Q: What is the starting design, and how does it sit on its target?

A: The target is a GFA family protein from Halomonas: MTRSTAISRCACGDVELEVTGSPILGAACHCDDCQAGSEQIERLDEAPPILDEAGGTAYLLYRKDRVRCPKGDEYLRDVKLKSTSPTSRIVASCCNTFMYLDFQRGHWLSMNRAQFVEHDWPVQVRIQTRFKPEGSTIPDDAPSYSAYPFKLIGKLVVARIAMLFHR

The starting minibinder is: QEIIIRPRGGKYNFAEQARRLSRRSPAERLAAFERAIELYKEMKKNGGKVDDDDFHEFMEAVNAFLDTP

A model of the two together, with the target as the first chain:
Amino acid sequence: MTRSTAISRCACGDVELEVTGSPILGAACHCDDCQAGSEQIERLDEAPPILDEAGGTAYLLYRKDRVRCPKGDEYLRDVKLKSTSPTSRIVASCCNTFMYLDFQRGHWLSMNRAQFVEHDWPVQVRIQTRFKPEGSTIPDDAPSYSAYPFKLIGKLVVARIAMLFHR
Amino acid sequence: QEIIIRPRGGKYNFAEQARRLSRRSPAERLAAFERAIELYKEMKKNGGKVDDDDFHEFMEAVNAFLDTP
Repeated sequence: MTRSTAISRCACGDVELEVTGSPILGAACHCDDCQAGSEQIERLDEAPPILDEAGGTAYLLYRKDRVRCPKGDEYLRDVKLKSTSPTSRIVASCCNTFMYLDFQRGHWLSMNRAQFVEHDWPVQVRIQTRFKPEGSTIPDDAPSYSAYPFKLIGKLVVARIAMLFHR
Repeated sequence: QEIIIRPRGGKYNFAEQARRLSRRSPAERLAAFERAIELYKEMKKNGGKVDDDDFHEFMEAVNAFLDTP
């Protein structure tokens, strides 16, 4: 079975990530940590914008066994809100482009949707919207949830089980 | 607010990180299952309104239970 491939590329083109197959899910997260982490990265010199007007960051979630870094892995840097955080925010230091979240003990990467060369896969859910900035309007492009919807949890668990069978 | 930026160490293999080559005993896997159930019940009780750390702890427990040689 031949799976499709797609490329995520940093702003200057020196880092490329390659994914195969479909993402687990397209999701935008509005939580406090995503807002704070994205704001801090946006303050890096010439960093591309990350947050939308409602404090959301759009991701495509990919199984880690579907992701490679064929170009520029030497530019990738770990950015953490705290030294003890279980999640690393990964930046391409050549241009300060936010590339993905790495939950180190998890089985997926939350990859910055904006950096895919062709991003036909939509944001399918918006989560943790209870943290949105006061006065902002959540985009009306996907179902919104104030919390973690169990559908998302279920898709992540199914993906982990699929990895056991190399599917 | 403090940002910690550091270089990544060594060559990165996403698939190996996800698998975390099984080093867990049956007792450790059972403990992970019990923890996952406990966290699931908490999330269900709260309508999924948990912080990111609790969500990640739940998914870590699920992965630890499913981690096999």

The binder's opening loop runs along target residues 76 to 83, and its first helix sets Phe14 against target Val67, Tyr100 and Leu109. Its third helix lays Phe55 and Met59 on a hydrophobic patch around target Trp108 and Leu156. All structures and binding changes here are computed, not measured.

Q: Is the I4H/I5R/F55Y candidate predicted to be the better binder?

A: No, it is predicted to be far worse, with no reliable pose. Binder Ile4 and Ile5 lay along target residues 77 to 83, and Phe55 among target Trp108, Tyr148, Leu152, Ile153 and Leu156. A hydroxyl may suit that greasy pocket poorly, but any of these replacements could be responsible.

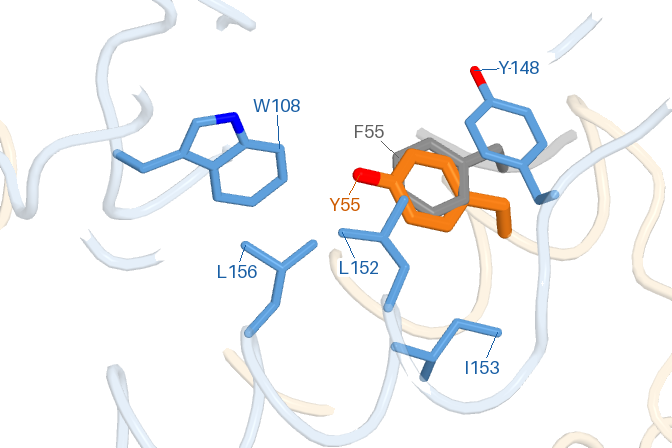
F55Y near target Trp108, Tyr148 and Leu156, with the old side chain gray, the new one orange and target residues blue. The close-ups each come from a single predicted structure, whose polar contacts are dashed; the text follows the consensus of the predictions, so the two can differ.

Q: Could Q1V/I3V/E60S give a tighter predicted hold?

A: No, a looser one is expected. In the opening loop, Val1 gains packing on target Leu81, but the shorter Val3 loses target Val79. On the third helix, Ser60 cannot keep glutamate's salt bridge to target Arg105.

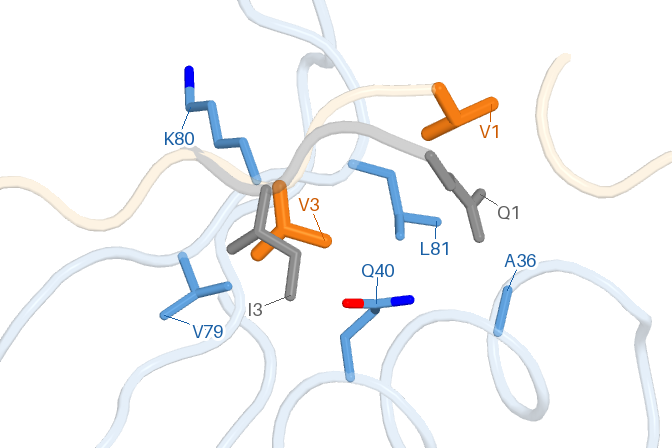
I3V and Q1V near target Gln40, Val79 and Leu81.

Q: Is predicted binding impaired by Q1N/R20K/G47K?

A: Yes, impaired in the model. These positions hardly reach the target before or after, so their own contacts don't explain it. Elsewhere, binder Val50 loses its contacts with target Gln128 and Tyr148.

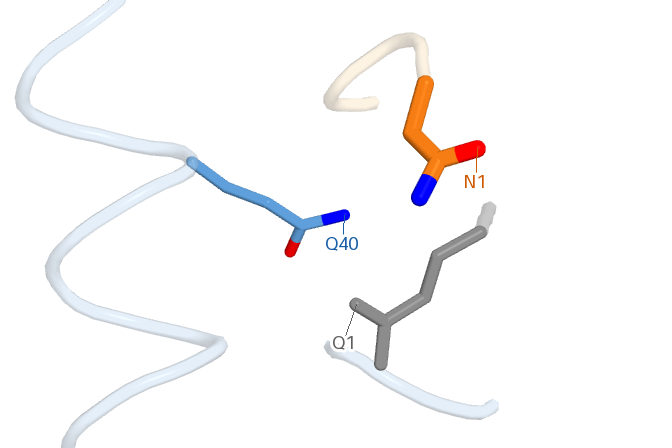
Q1N near target Gln40, with the old binder laid onto the new pose.

Q: Does E60D/D67H favour binding or disfavour it in the model?

A: It is predicted to disfavour it. Asp60 keeps the salt bridge to target Arg105, and His67 only grazes the target, as aspartate did. Binder Met43 slips off target Ile153, but the cause is unclear.

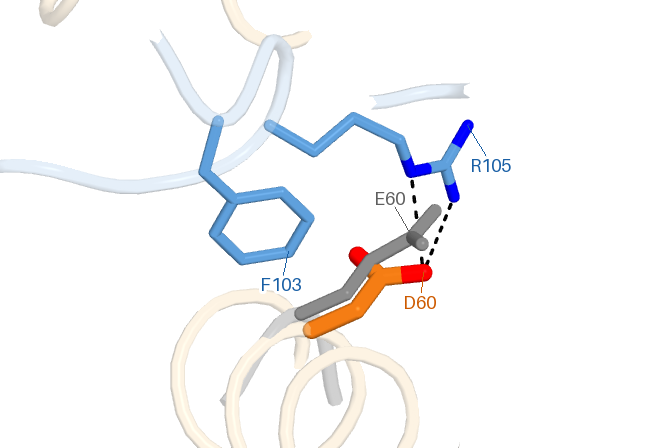
E60D near target Phe103 and Arg105.

Q: Is F14Y/R24W/D52Y predicted to bind better?

A: No, predicted worse. Tyr14 adds a hydrogen bond to target Tyr100 but leaves target Lys64. Trp24 removes a like-charge pairing with target Arg105, while Tyr52 trades a hydrogen bond to target Tyr148 for one to Thr87. The apparent gains don't add up to an improvement.

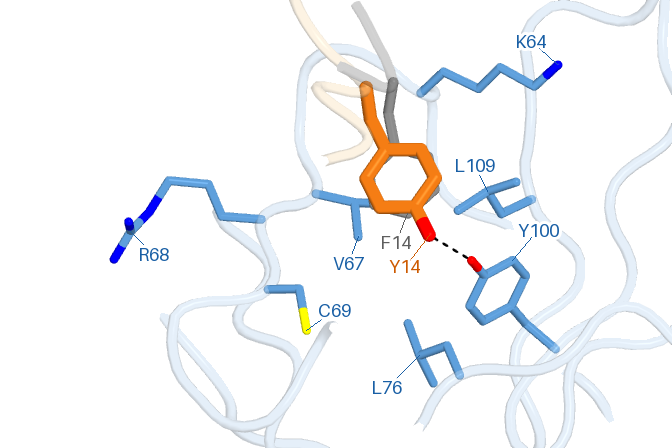
F14Y near target Lys64, Val67 and Tyr100.

Q: Could I3H/A15I/F55M tighten the modelled hold?

A: No, the modelled hold loosens. Ile15 reaches target Met163, but His3 gives up packing on target Gln40 and Val79, and Met55 loses target Leu152. A flexible chain may fill that pocket less well than a flat ring.

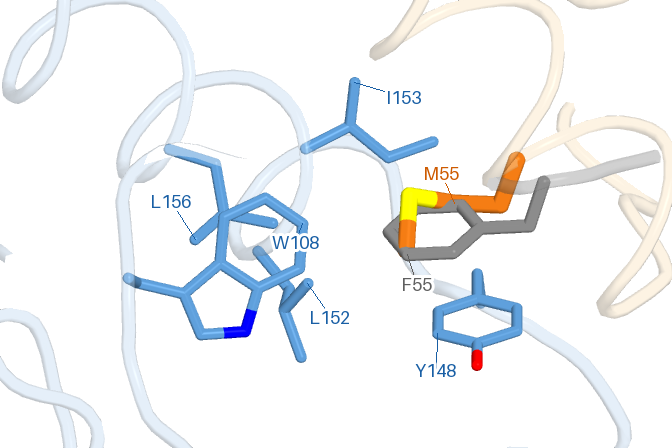
F55M near target Trp108, Leu152 and Leu156.

Q: Is binding expected to suffer with R6V/Q17F/R20K?

A: Yes, it is predicted to weaken. Val6 loses the opening loop's backbone hydrogen bond to target Asp78. Phe17 lacks the amide that bonded to the backbone of target Gln104, and position 20 still has no stable contact.

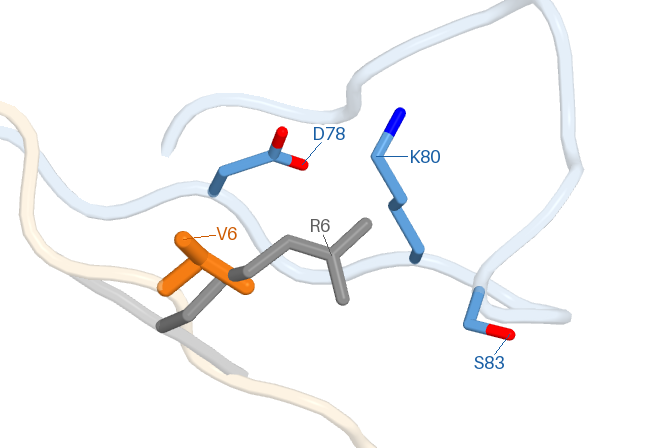
R6V near target Asp78 and Lys80.

Q: Which way does R8T/V50W/D52L move predicted binding?

A: The prediction disfavours it. Neutral Thr8 forfeits arginine's salt bridges to target Asp78 and Asp102, and Leu52 cannot hydrogen-bond to target Tyr148. Trp50 merely keeps valine's contacts despite its bulk.

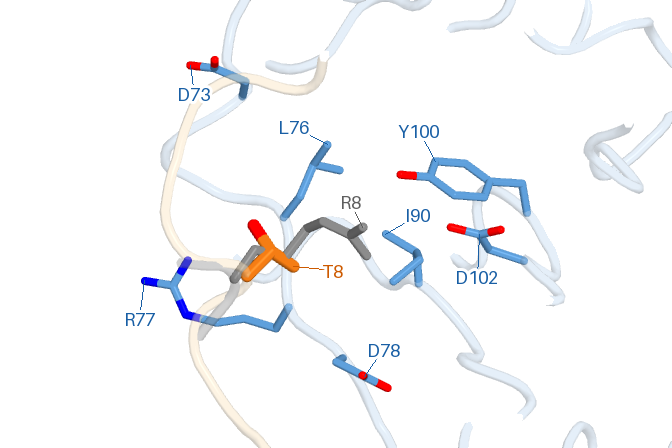
R8T near target Asp78 and Asp102.

Q: Is I4V/R19F/D53M predicted to be an improvement?

A: No, it is predicted to be far worse and finds no dependable pose. Binder Ile4 made a backbone hydrogen bond to target Lys80, while Arg19 and Asp53 had little or no contact. That hardly explains so large a drop.

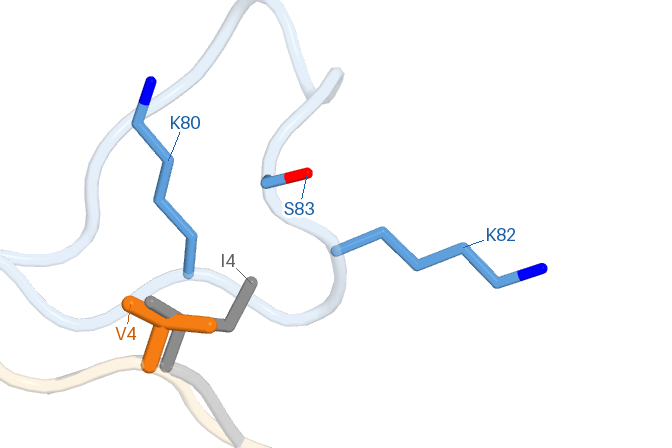
I4V near target Lys80 and Ser83.

Q: Could R6T/E60D/N63I strengthen the predicted grip?

A: No, a far looser grip is predicted, with no trustworthy pose. Binder Arg6 lay along target Asp78, and Glu60 paired with target Arg105. Asn63 hydrogen-bonded to target His107 and the Arg105 backbone, which isoleucine's side chain cannot do, so it is a plausible contributor.

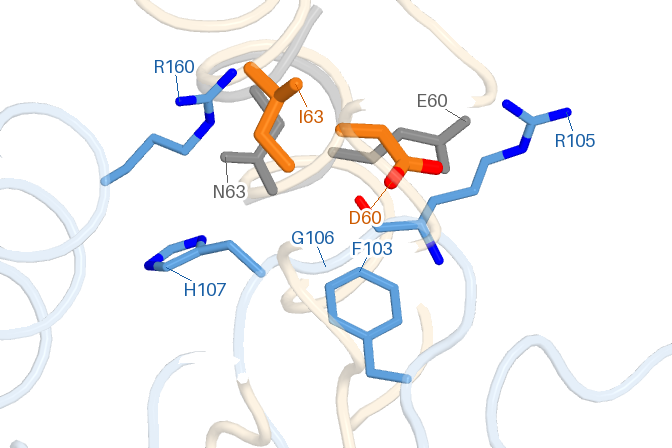
N63I and E60D near target Arg105 and His107, with the variant laid onto the earlier design's pose.

Q: Is predicted binding impaired by D52A/H56Y/T68R?

A: Not at all; the model has it enhanced, and this candidate becomes the incumbent. On the third helix, His56 touched only target Phe103, whereas the larger Tyr56 also reaches Pro86, Thr87 and Trp108. Ala52 gives up a hydrogen bond but removes an acid beside target Asp33, and Arg68 brushes target Leu164. Broader packing and less repulsion may both help.

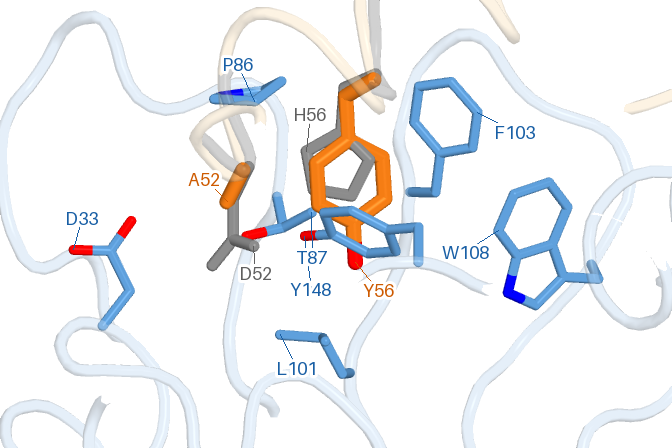
H56Y and D52A near target Asp33, Pro86, Thr87 and Phe103.

Q: Does L21F/D53N favour or disfavour modelled binding?

A: Neither, it seems: the prediction is about level, so the incumbent stays. On the first helix, Phe21 rests on target Arg105 as leucine did. Asn53 sheds both a repulsion from target Asp33 and a salt bridge to target Lys82, which may cancel.

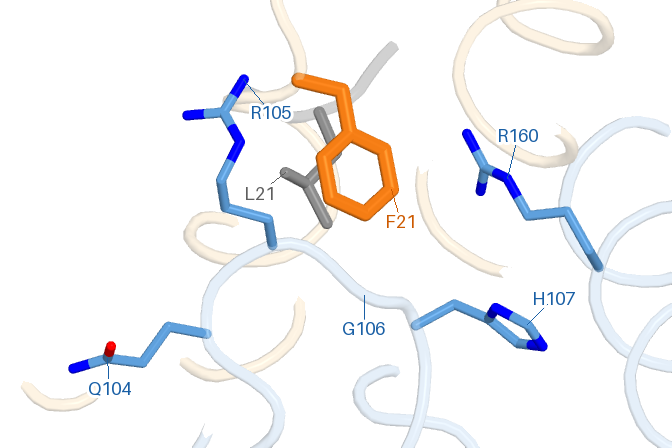
L21F near target Gln104 and Arg105.

Q: Is R6P/Y12T/Q17R predicted to be the better binder?

A: Yes, predicted better, and it takes over as incumbent. In the opening loop, Thr12 keeps a backbone hydrogen bond to target Asp73 and adds one through its hydroxyl. Position 6 scarcely meets the target either way, and Arg17 loses a hydrogen bond to target Lys64 without a steady substitute in this comparison. Binder Ala15 and Leu21 gain contacts, hinting at a better seated first helix.

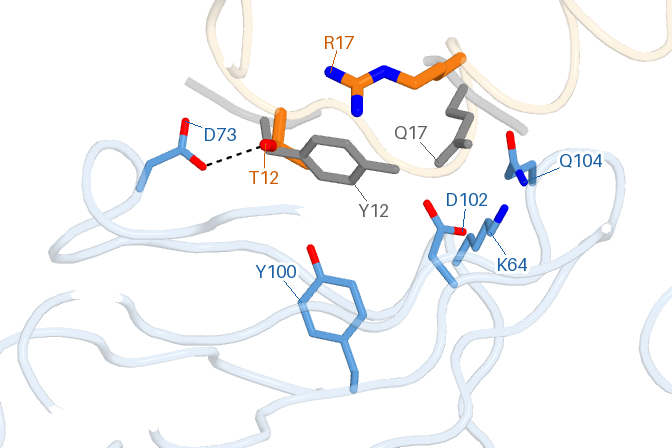
Y12T and Q17R near target Lys64, Asp73 and Asp102.

Q: Could K49Y/D54L give a tighter hold in the model?

A: Yes, a tighter hold is predicted, making this the incumbent. In the loop before the third helix, Lys49 lay on target Ala147. Tyr49 also packs on and hydrogen-bonds to target Arg130, plausibly a better partner for a ring than for another positive charge. Neighbouring binder Val50 settles onto target Phe150 and Ile153. Position 54 stays clear of the target, though Leu54 could help indirectly.

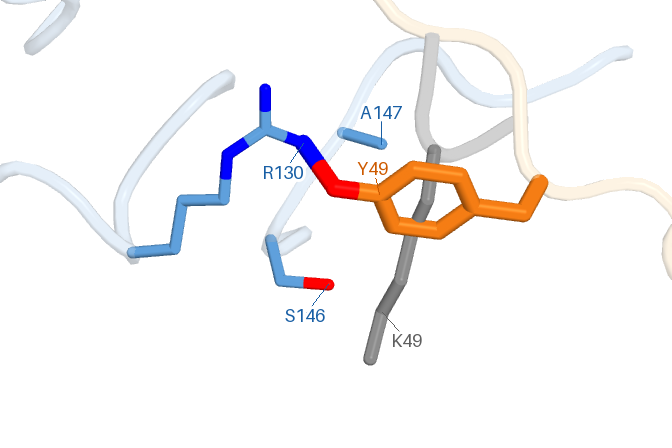
K49Y near target Arg130 and Ala147.

Q: Does G10S/K11R harm predicted binding?

A: Yes, it is expected to weaken. Position 10 remains out of contact, while Arg11 moves from target Asp73 to Leu76. Binder Ala15 and Leu21 lose their recent gains, so altering this loop may unsettle the first helix.

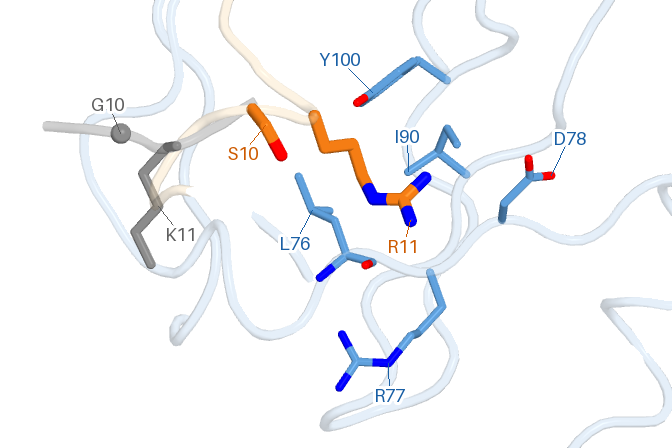
K11R and G10S near target Leu76 and Asp78, with the old binder laid onto the new pose.

Q: Does the model favour A52Q/F55V/M59Q?

A: No, it predicts weaker binding. Gln52 gains a hydrogen bond to target Gln128, but the small Val55 loses target Trp108, Leu152 and Leu156. Polar Gln59 loses target Ile153, Leu156 and Val157. Leaving this hydrophobic patch underfilled probably outweighs the new bond.

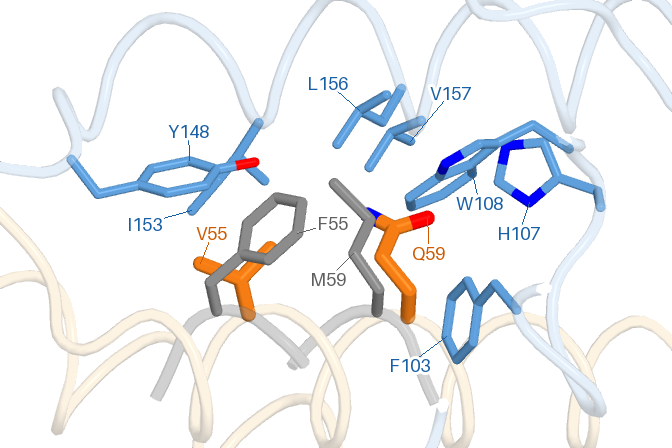
M59Q and F55V near target Trp108, Ile153 and Leu156.

Q: Is L21F/K44Q/V50R predicted to bind better?

A: No, predicted worse. Phe21 loses leucine's contacts with target Gln104 and Arg105, while position 44 had little to lose. Arg50 abandons valine's packing on target Tyr148, Phe150 and Ile153 and brings a positive charge near target Arg130, which also loses its hydrogen bond to binder Tyr49.

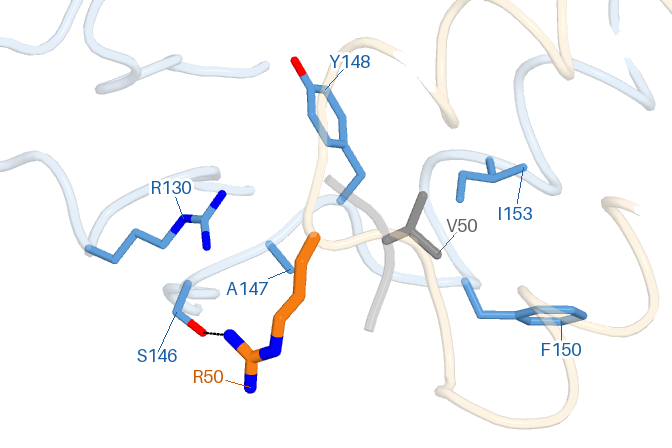
V50R near target Arg130, Tyr148 and Phe150.

Q: Could L21H/F55D tighten the predicted hold?

A: No, the predicted hold is far looser, and no convincing pose emerges. Binder Leu21 lay against target Gln104, and Phe55 filled the hydrophobic pocket. Burying aspartate's charge there is the likelier problem, though His21 may contribute.

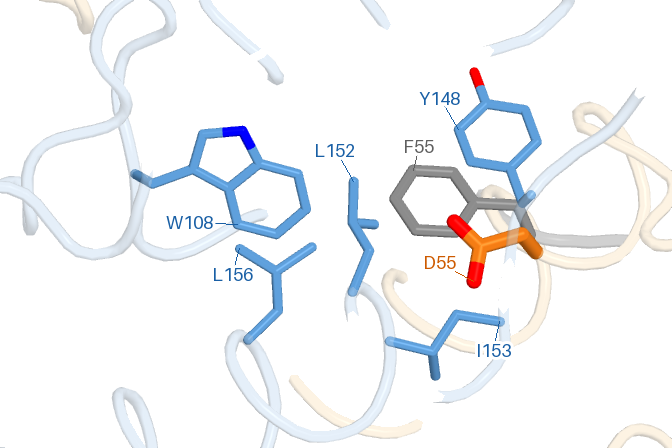
F55D near target Trp108, Leu152 and Ile153, with the variant laid onto the earlier design's pose.

Q: Is modelled binding impaired by F14W/A15V/E60D?

A: Yes, impaired in the prediction. Trp14 adds packing on target Leu17 and a hydrogen bond to Tyr100, and Val15 keeps alanine's contacts. Asp60 leaves target Phe103 but forms a salt bridge with Arg105. Binder Ala18, Tyr49 and Val50 lose contacts, so local gains may come at a cost to the overall fit.

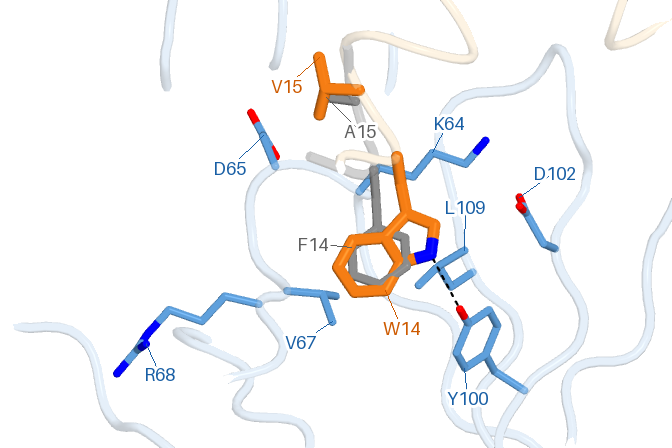
F14W and A15V near target Lys64, Asp65 and Tyr100.

Q: Which design comes out best overall?

A: The incumbent carrying D52A/H56Y/T68R, R6P/Y12T/Q17R and K49Y/D54L is predicted to bind far better than the start. Its interface is confidently modelled, and there binder Arg17 does form a salt bridge with target Asp102.

Its sequence is: QEIIIPPRGGKTNFAERARRLSRRSPAERLAAFERAIELYKEMKKNGGYVDADLFYEFMEAVNAFLDRP

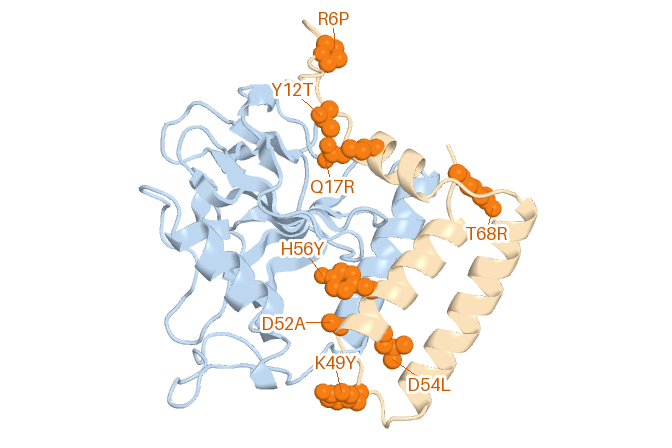
The final complex, target pale blue and binder pale orange, with side chains that differ from the start as orange spheres.

Q: What does this target want from a binder?

A: The predictions favour large hydrophobic side chains, binder Phe55 and Met59, on the patch around target Trp108, Ile153 and Leu156, flanked by compact Val50 and aromatic Tyr56. They also favour Phe14 against target Val67, Tyr100 and Leu109. Around the edges, they favour hydrogen-bonding partners: binder Tyr49 for target Arg130, Asn63 for target His107, and perhaps Thr12 for target Asp73.

They discourage smaller or polar residues at binder positions 55 and 59, positive charge near target Arg130, enlarging Phe14 and shortening Glu60. Because replacements always came in groups, each of these preferences is an inference.